# Mutating a nanobody against an AIG2-like protein

The target is a gamma-glutamylcyclotransferase AIG2-like domain-containing protein from Cytophagales.

Target sequence: MEYLFVYGTLLSTFPENPFRLFLEKNTQFVGEAFTYGKLFLVDYYPGLIPNNHHENHKVFGEIVNFNGSLDILAYLDEYEDFNSNDISNSLYIRELKECFLLENNKSFNCHTYIYNKNVDNLKFLTNGRFILR

Starting nanobody, numbered sequentially along the chain: QVQLVESGGGLVQPGGSLRLSCAASGFIFEIYMLSWVRQAPGEGFEWVSSIAGSGRRFDGDSAKGRFTTSRDDAKNTLYLQMSNLQPEDTGVYYCATPKGPLPRGGEFSWGQGTQVTVSS

Modelled complex:
């Protein structure tokens, strides 16, 4: 059983996103969760950046589980524009990251997509939550 | 700007075939994943199939054995070859890319869709 942390356009709050239909078919909801990091608004989607030394910002999202199928990971990598053969040009990089359920603070090592471009000119979402207006 | 325009729908009898097309512009077509989704009257959206820039296909249950998704990078066009169509396949078919805006309030960011009607 493997885990995925979603914090952007694949959140359950975007039921109209056609790419979320794949997620619903192939994963099971575990719970609302957070991980440590900073969240930036890139455009109509967000990017998670690791905290600097001494920072304790949180990014909020959802944990889902799946059977660890390489097909599921390959689909998600295509959605997030992660190419393991060309990491420097990838929009996101997939890494395992410790994530914590809001309900009971139980932790999981979750596949998480880390934004891989410059954020200097992007809006910092200080509450750590992605919401489209 | 990203544009996706679906075509090729129509009225067919059960057991029939259709080939849908999606003409794309405004992005580097050969790099990005593309998907077919559909919506039956009065229903939510159903994922049909996806095809990666590499050509790798991901098929939903409704597509397996009956529908084939393909892409022609030279023509910036996505295809859905549908065979053995049944009345439950009736609906509006849309193509989508993850690099376009998401719909809000029931609006669609991927285009107007093309109607497929399967009836005797």
């Amino acid at each position: 059983m493997e885990y995925l942390f979603v914090y952007g356009t694949l959140l359950s709050t975007f039921p109209e996103n056609p790419f979320r239909l794949f997620l619903e078919k192939n994963t099971q909801f575990v719970g609302e969760a957070f991980t440590y990091g900073k969240l930036f608004l890139v455009d109509y989607y967000p990017g998670l950046i690791p905290n600097n030394h001494h920072e304790n910002h949180k990014v909020f999202g959802e944990i889902v589980n799946f059977n660890g199928s390489l097909d599921i990971l390959a689909y998600l990598d295509e959605y997030e524009d992660f190419n393991s053969n060309d990491i420097s040009n990838s929009l996101y990089i997939r890494e395992l990251k410790e994530c914590f359920l809001l309900e009971n603070n139980k932790s999981f090592n979750c596949h998480t997509y880390i934004y891989n471009k410059n954020v200097d000119n992007l809006k910092f979402l200080t509450n750590g939550r992605f919401i489209l207006r | 700007q990203v544009q996706l325009v679906e075509s090729g729908g129509g009225l067919v009898q059960p057991g029939g075939s259709l080939r849908l097309s999606c003409a794309a512009s405004g992005f580097i077509f050969e790099i990005y994943m593309l998907s077919w989704v559909r919506q039956a009257p009065g229903e939510g959206f159903e994922w049909v199939s996806s095809i990666a820039g590499s050509g790798r296909r991901f098929d939903g249950d409704s597509a397996k054995g009956r529908f084939t998704t393909s892409r022609d990078d030279a023509k910036n066009t996505l295809y859905l070859q549908m065979s053995n169509l049944q009345p439950e396949d009736t609906g509006v078919y849309y193509c989508a890319t993850p690099k376009g805006p998401l719909p809000r309030g029931g609006e669609f960011s991927w285009g107007q869709g093309t109607q497929v009607t399967v009836s005797s």

All structures and outcomes here come from computational prediction, not from laboratory measurement.

## Variant 1

Do A52L and G100R together increase, decrease or preserve predicted binding?

Result: They decrease it greatly, so the starting nanobody remains the working design. In CDR2, Ala52 rests against the target's Glu78, while in CDR3, Gly100 forms a backbone hydrogen bond with the target's Tyr44. Both replacements are much larger, but the variant has no reliable pose to show how either behaves.

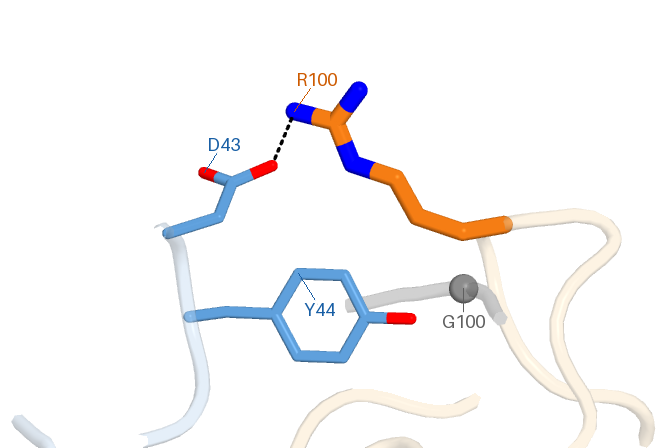
G100R near Asp43 and Tyr44, with the old side chain gray, the new one orange and target residues blue. The close-ups each come from a single predicted structure, whose polar contacts are dashed; the text follows the consensus of the predictions, so the two can differ.

## Variant 2

Is the F58Q, L102S variant predicted to bind less well than the working design?

Result: Yes, far less well, and it is dropped. Phe58 in CDR2 packs against the target's helical Ala74 and Tyr75, whereas Leu102 in CDR3 has no consistent partner. Trading an aromatic ring for polar glutamine plausibly weakens that packing, though no dependable pose confirms it.

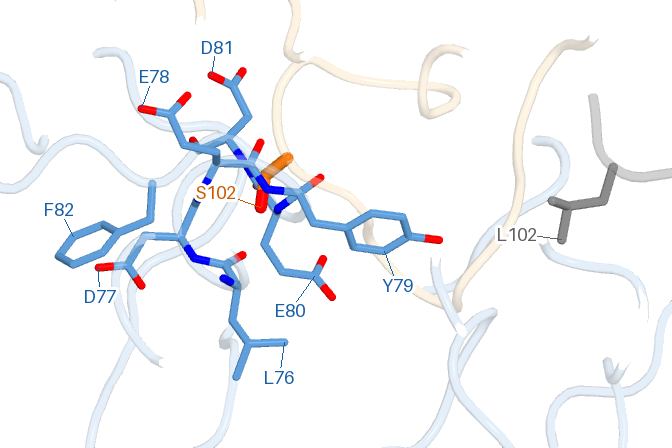
L102S, overlaid on the earlier pose, with target residues Leu76 to Phe82.

## Variant 3

Do G53S, L102R, P103G and F108Y leave predicted affinity intact?

Result: It actually increases, and this becomes the working design. CDR3 positions 102 and 108 previously lacked steady contacts. Now Arg102 lies against the target's Tyr44, and Tyr108 covers its Asn17, Pro18 and Phe19. The binder's Glu107 also reaches the target's Tyr45. Position 53 still only grazes the target's Glu78, and 103 stays uninvolved. Broader CDR3 contact probably helps, but no single mutation can be credited.

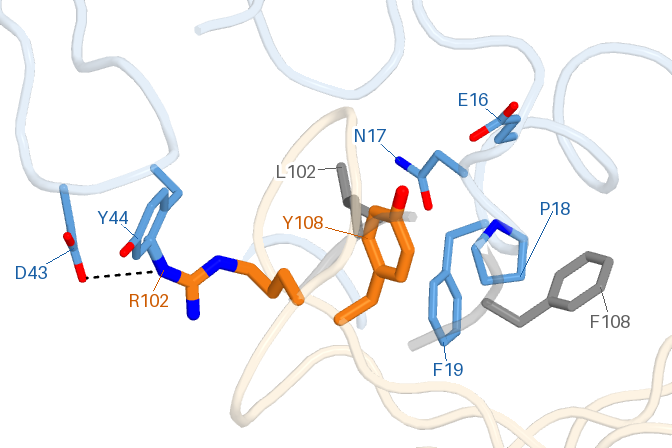
F108Y and L102R with target Glu16 to Phe19, Asp43 and Tyr44, the old binder overlaid on the new pose.

## Variant 4

Compared with the working design, do G100R and Y108V improve predicted binding?

Result: No, it declines sharply, and the pair is set aside. Unlike the glycine, Arg100 engages the target, forming a salt bridge with Asp43 and touching Tyr45. However, Val108 keeps only Pro18 of the tyrosine's three partners. The binder's Ser35 and Ala96 also lose the target's Phe19, and its Phe45 loses Leu21. In this setting, the lost packing seems to outweigh the new CDR3 contacts.

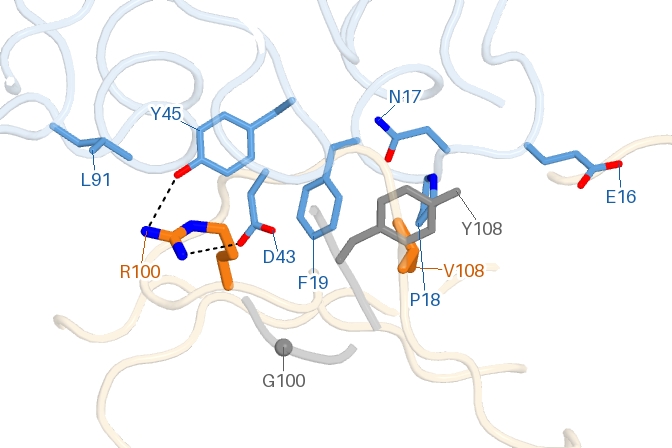
Y108V and G100R with target Glu16 to Phe19, Asp43, Tyr45 and Leu91.

## Variant 5

What do S35D, F58Y, T97V and G106A do to predicted affinity?

Result: They reduce it and are not kept. Asp35 in CDR1 gains a hydrogen bond to the target's Tyr75 but puts a charge against its nonpolar Phe19, which may be costly. Tyr58 retains the target's Ala74 and Tyr75 while losing Asp71, and the binder's Asp61 leaves the target's Lys25. CDR3 positions 97 and 106 remain marginal.

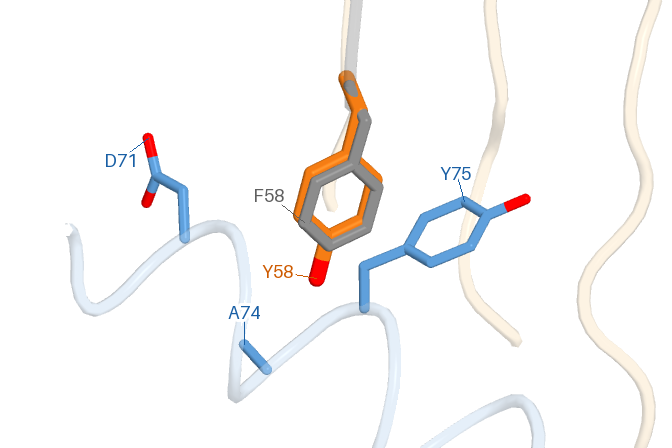
F58Y beside target Asp71, Ala74 and Tyr75.

## Variant 6

Is the predicted effect of S50N and R104K on binding an increase, a decrease or no change?

Result: A large decrease, and neither is retained. Ser50 in CDR2 sits against the target's Tyr75, where the longer asparagine may not fit. R104K conserves the charge of a CDR3 residue that only brushes the target's Glu16. Position 50 is the likelier cause, but the variant's pose is too uncertain to tell.

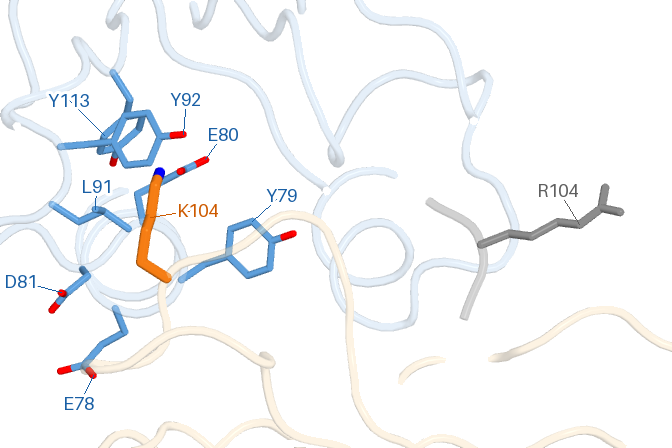
R104K, overlaid on the earlier pose, with target Glu78 to Asp81, Leu91, Tyr92 and Tyr113.

## Variant 7

Does the R56F, Y108N variant bind less well than the working design in the prediction?

Result: Yes, much less well, so it is discarded. No convincing pose emerges. Phenylalanine cannot reproduce the salt bridge between CDR2's Arg56 and the target's Asp71, and asparagine offers little nonpolar surface to the target's Pro18 and Phe19. Either loss could matter.

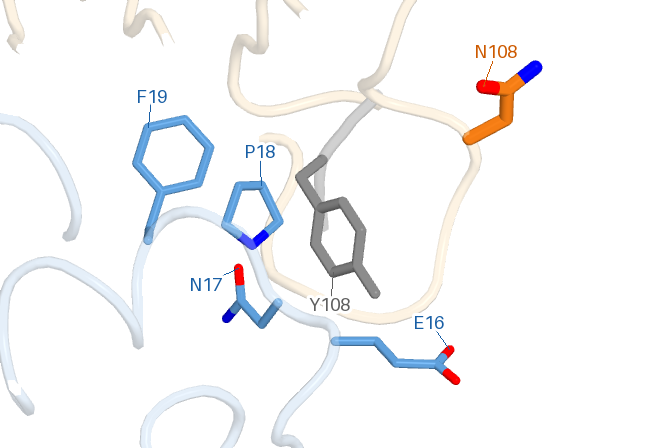
Y108N, overlaid on the earlier pose, with target Glu16 to Phe19.

## Variant 8

Does predicted affinity survive S53A and R102D intact?

Result: No, it drops, and the working design stands. Position 53 skims the target's Glu78 with either side chain. At 102, an arginine resting on the target's Tyr44 becomes an aspartate close to its Asp43. Repulsion between the two acids is a reasonable explanation, even though the binder's Arg104 picks up a salt bridge to Asp43.

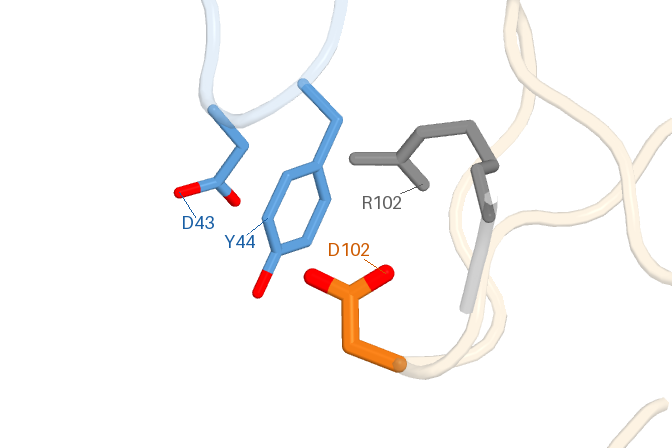
R102D near target Asp43 and Tyr44, the old binder overlaid on the new pose.

## Variant 9

Relative to the working design, is the R104T, G105D version expected to bind better?

Result: No, binding declines, and both mutations are dropped. These CDR3 positions are peripheral before and after, ending up near the target's Tyr44. The binder's Glu107 loses the target's Tyr45, although framework Trp110 gains a hydrogen bond to the backbone of its Glu16. A more negative loop may suit the neighborhood of the target's Asp43 poorly.

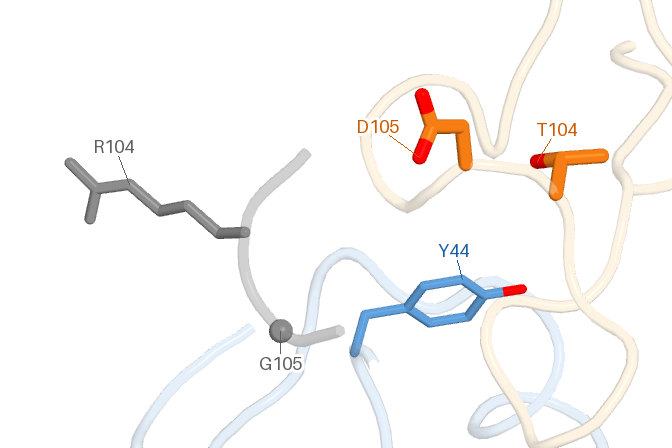
G105D and R104T near target Tyr44, the old binder overlaid on the new pose.

## Variant 10

How do A96I and R102G affect predicted affinity?

Result: They reduce it severely and are rejected. Ala96, at the base of CDR3, fits against the target's Pro18 and Phe19, where branched isoleucine may be too bulky. Glycine at 102 removes the side chain lying on the target's Tyr44. With no trustworthy pose, both explanations remain tentative.

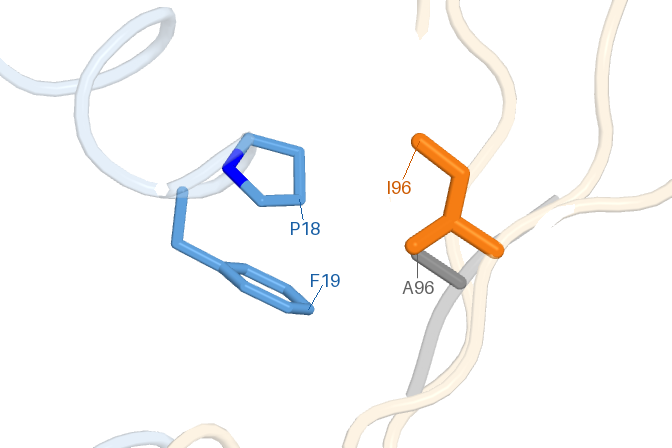
A96I beside target Pro18 and Phe19.

## Variant 11

With T97F and E107V, is predicted binding increased, decreased or unchanged?

Result: Greatly decreased, so neither carries forward. Despite its size, Phe97 makes only the same glancing contact with the target's Phe19 as threonine. Position 107 loses its charge and shifts from the target's Tyr45 to Tyr44. These modest contact changes do not explain so large a decline.

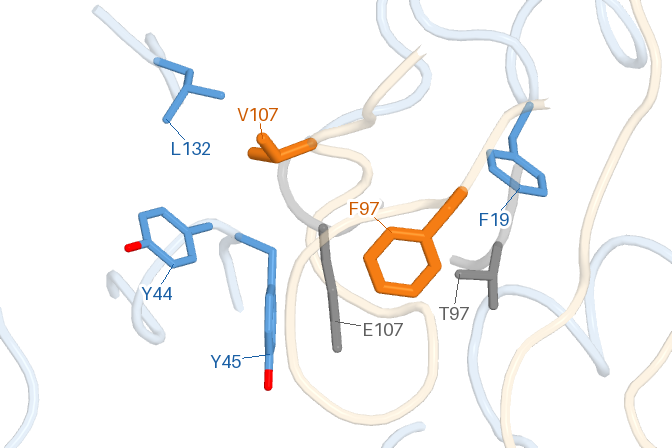
E107V and T97F with target Phe19, Tyr44, Tyr45 and Leu132.

## Variant 12

Added to the current working design, are A52L and G100R predicted to make it bind less well?

Result: No, it binds better, and this becomes the working design. Where alanine touches only the target's Glu78, Leu52 spans Ala74, Tyr75 and Glu78 along the helix. Arg100 adds packing on the target's Tyr44 and Tyr45, and the binder's Met33 and Ser53 gain backbone hydrogen bonds with Glu78.

The same pair fares far worse in variant 1. The backgrounds differ only by the four mutations of variant 3, so the pair's predicted benefit depends on at least one of them.

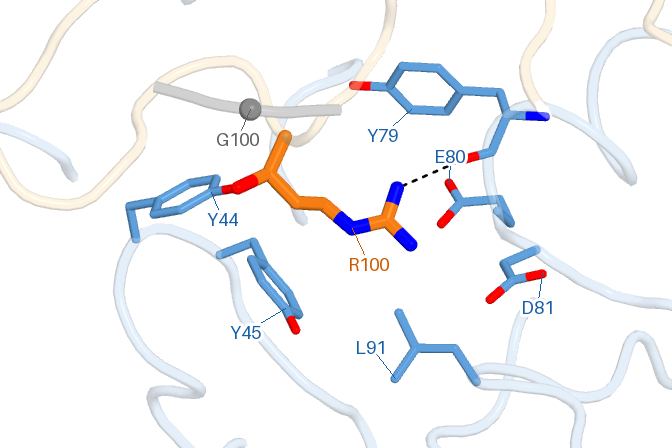
G100R with target Tyr44, Tyr45, Tyr79 to Asp81 and Leu91, the old binder overlaid on the new pose.

## Variant 13

Do L52N and S53L leave the modelled affinity intact?

Result: No, it falls steeply, and they are discarded. Asparagine puts a polar amide where Leu52 packs along the target helix, while leucine lacks the hydroxyl that Ser53 can offer the target's Glu78. Each position probably receives the less suitable chemistry, although the variant cannot be placed reliably.

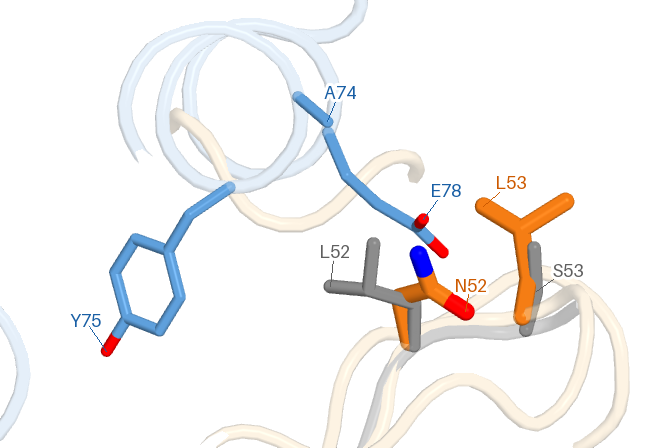
L52N and S53L, overlaid on the earlier pose, with target Ala74, Tyr75 and Glu78.

## Variant 14

Compared with the working design, does the I31S, Y108V version have improved predicted binding?

Result: Yes, it improves, and this becomes the working design. Position 31 in CDR1 remains at the fringe of the target's Glu78. Tyr108 here contacts the target's Asn17 and Pro18, whereas Val108 contacts Pro18 and Phe19, a good nonpolar match. In variant 4, valine reaches only Pro18, so context appears to matter again. Some contacts vanish, including the binder's Arg100 with the target's Tyr44, and I31S may share the credit.

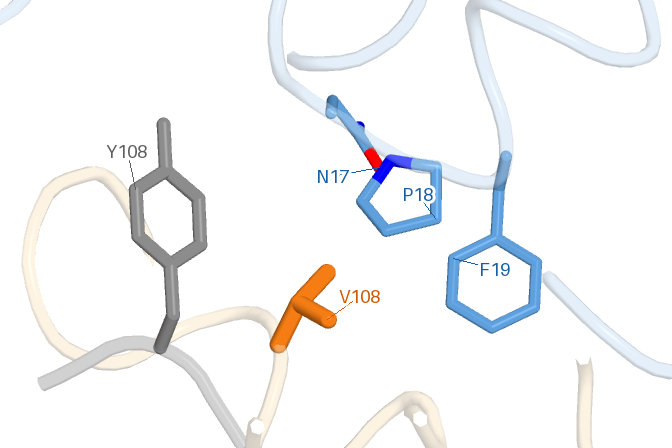
Y108V with target Asn17, Pro18 and Phe19, the old binder overlaid on the new pose.

## Variant 15

What happens to predicted affinity with Y32T, S35G, L52Y and R104K?

Result: It is greatly reduced, and all four are dropped. Tyr32 in CDR1 and Arg104 in CDR3 hardly meet the target. Gly35 removes a side chain that touches the target's Phe19, and Tyr52 may crowd the helix around its Ala74, Tyr75 and Glu78. No credible pose is available to distinguish these possibilities.

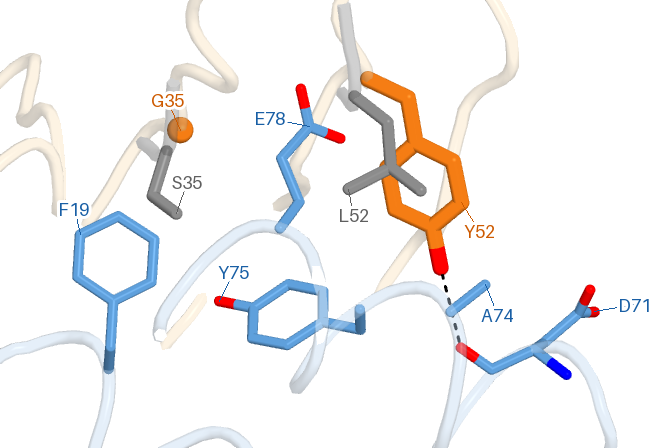
L52Y and S35G with target Phe19, Asp71, Ala74, Tyr75 and Glu78.

## Variant 16

Do S35V and R100L raise, lower or preserve predicted binding?

Result: It is essentially unchanged, and the working design stays. Val35 adds the target's Pro18 to serine's contact with Phe19, while the binder's Ala96 loses Pro18. Arg100 by now only brushes the target's Leu91, and Leu100 has no steady partner. Arginine therefore seems dispensable here, and valine tolerable at 35, unless opposing effects cancel.

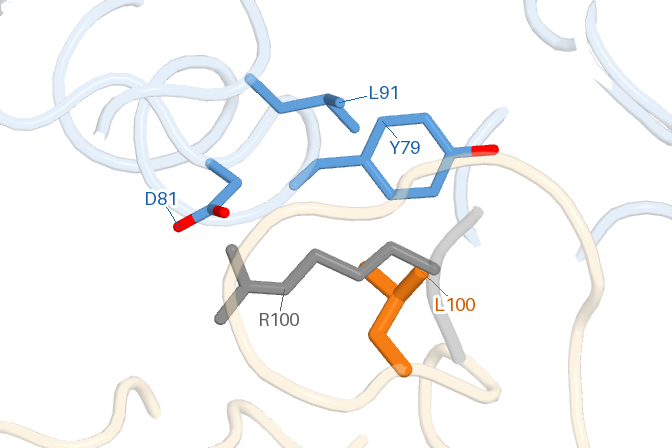
R100L with target Tyr79, Asp81 and Leu91.

## Variant 17

Is the Y32D, S35G, R56M, V108F variant expected to bind less well than the working design?

Result: Yes, less well, so it is not kept. Phe108 spreads across the target's Thr9, Asn17, Pro18 and Tyr79 but gives up Phe19, from which Gly35 also retreats. Met56 still touches the target's Asp71 but cannot form a salt bridge, and Asp32 puts an acid at the edge of its Glu78. These changes may outweigh the wider packing.

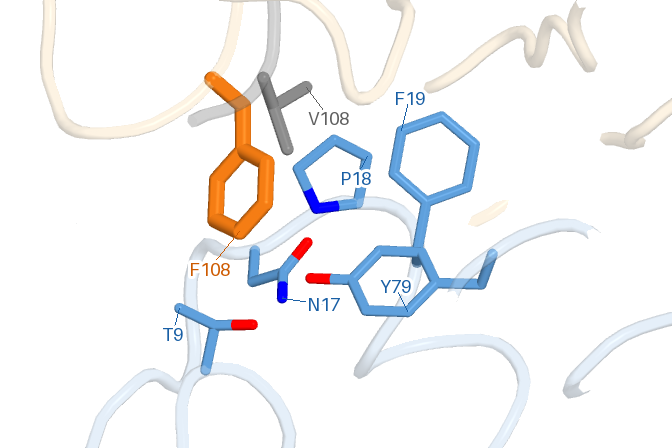
V108F with target Thr9, Asn17, Pro18, Phe19 and Tyr79.

## Variant 18

Is predicted affinity intact after R56Y, R102E, G103Y and V108W?

Result: No, it drops heavily, and the working design stands. Tyr103 gains the target's Tyr44, and Trp108 hydrogen-bonds to its Asn17 while covering Pro18, Phe19 and Tyr79. However, Tyr56 trades the salt bridge with the target's Asp71 for a hydrogen bond, and Glu102 makes no steady contact. The binder's Ser35 and Pro98 also lose Phe19, suggesting that the added bulk disturbs existing packing.

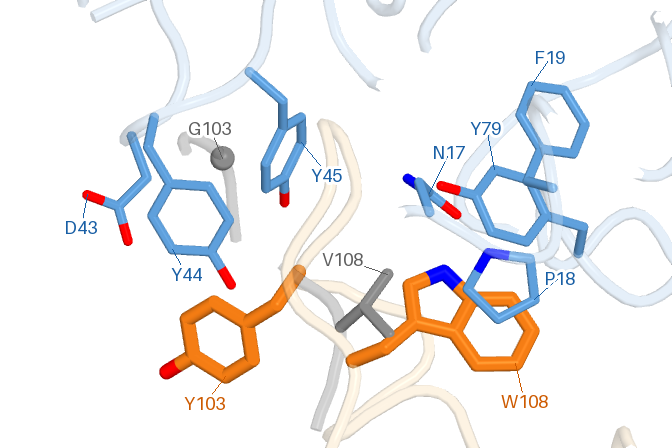
V108W and G103Y with target Asn17 to Phe19, Asp43 to Tyr45 and Tyr79.

## What the predictions favor

Variant 14 is the best design overall, with a confidently modelled interface and far better predicted binding than the start. It carries I31S, A52L, G53S, G100R, L102R, P103G and F108V.

Final sequence: QVQLVESGGGLVQPGGSLRLSCAASGFIFESYMLSWVRQAPGEGFEWVSSILSSGRRFDGDSAKGRFTTSRDDAKNTLYLQMSNLQPEDTGVYYCATPKRPRGRGGEVSWGQGTQVTVSS

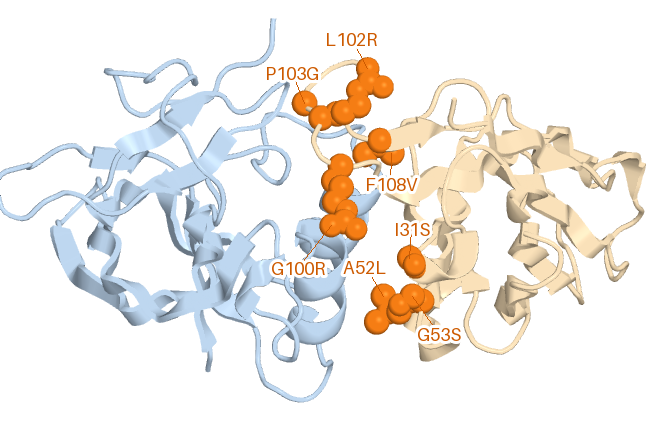
The final complex, with the target pale blue, the binder pale orange and side chains that differ from the start as orange spheres.

Because mutations always come in groups, preferences at single positions are inferences.

Around the target's Pro18 and Phe19, the predictions favor compact, uncharged side chains: serine or valine at binder position 35, alanine at 96, proline at 98 and valine at 108. Framework Val37 and Trp110 also meet Pro18, while Trp47 covers the target's Leu21 and Phe22.

Along the target's Asp71 to Tyr79 stretch, they favor nonpolar packing from the binder's Met33, Leu52 and Phe58, supported by polar contacts: Ser50 to Tyr75, Ser53 to Glu78 and Arg56 to Asp71. Every variant that replaces Arg56 fares worse.

The predictions disfavor acids at binder positions 35, 102 and 105, glycine at 35, larger residues at 50 and 96, and replacing Phe58. Extra aromatic contacts bring no net gain in variants that also give up the Asp71 salt bridge and packing on Phe19. Finally, a mutation that fares poorly on one background can be favored on another.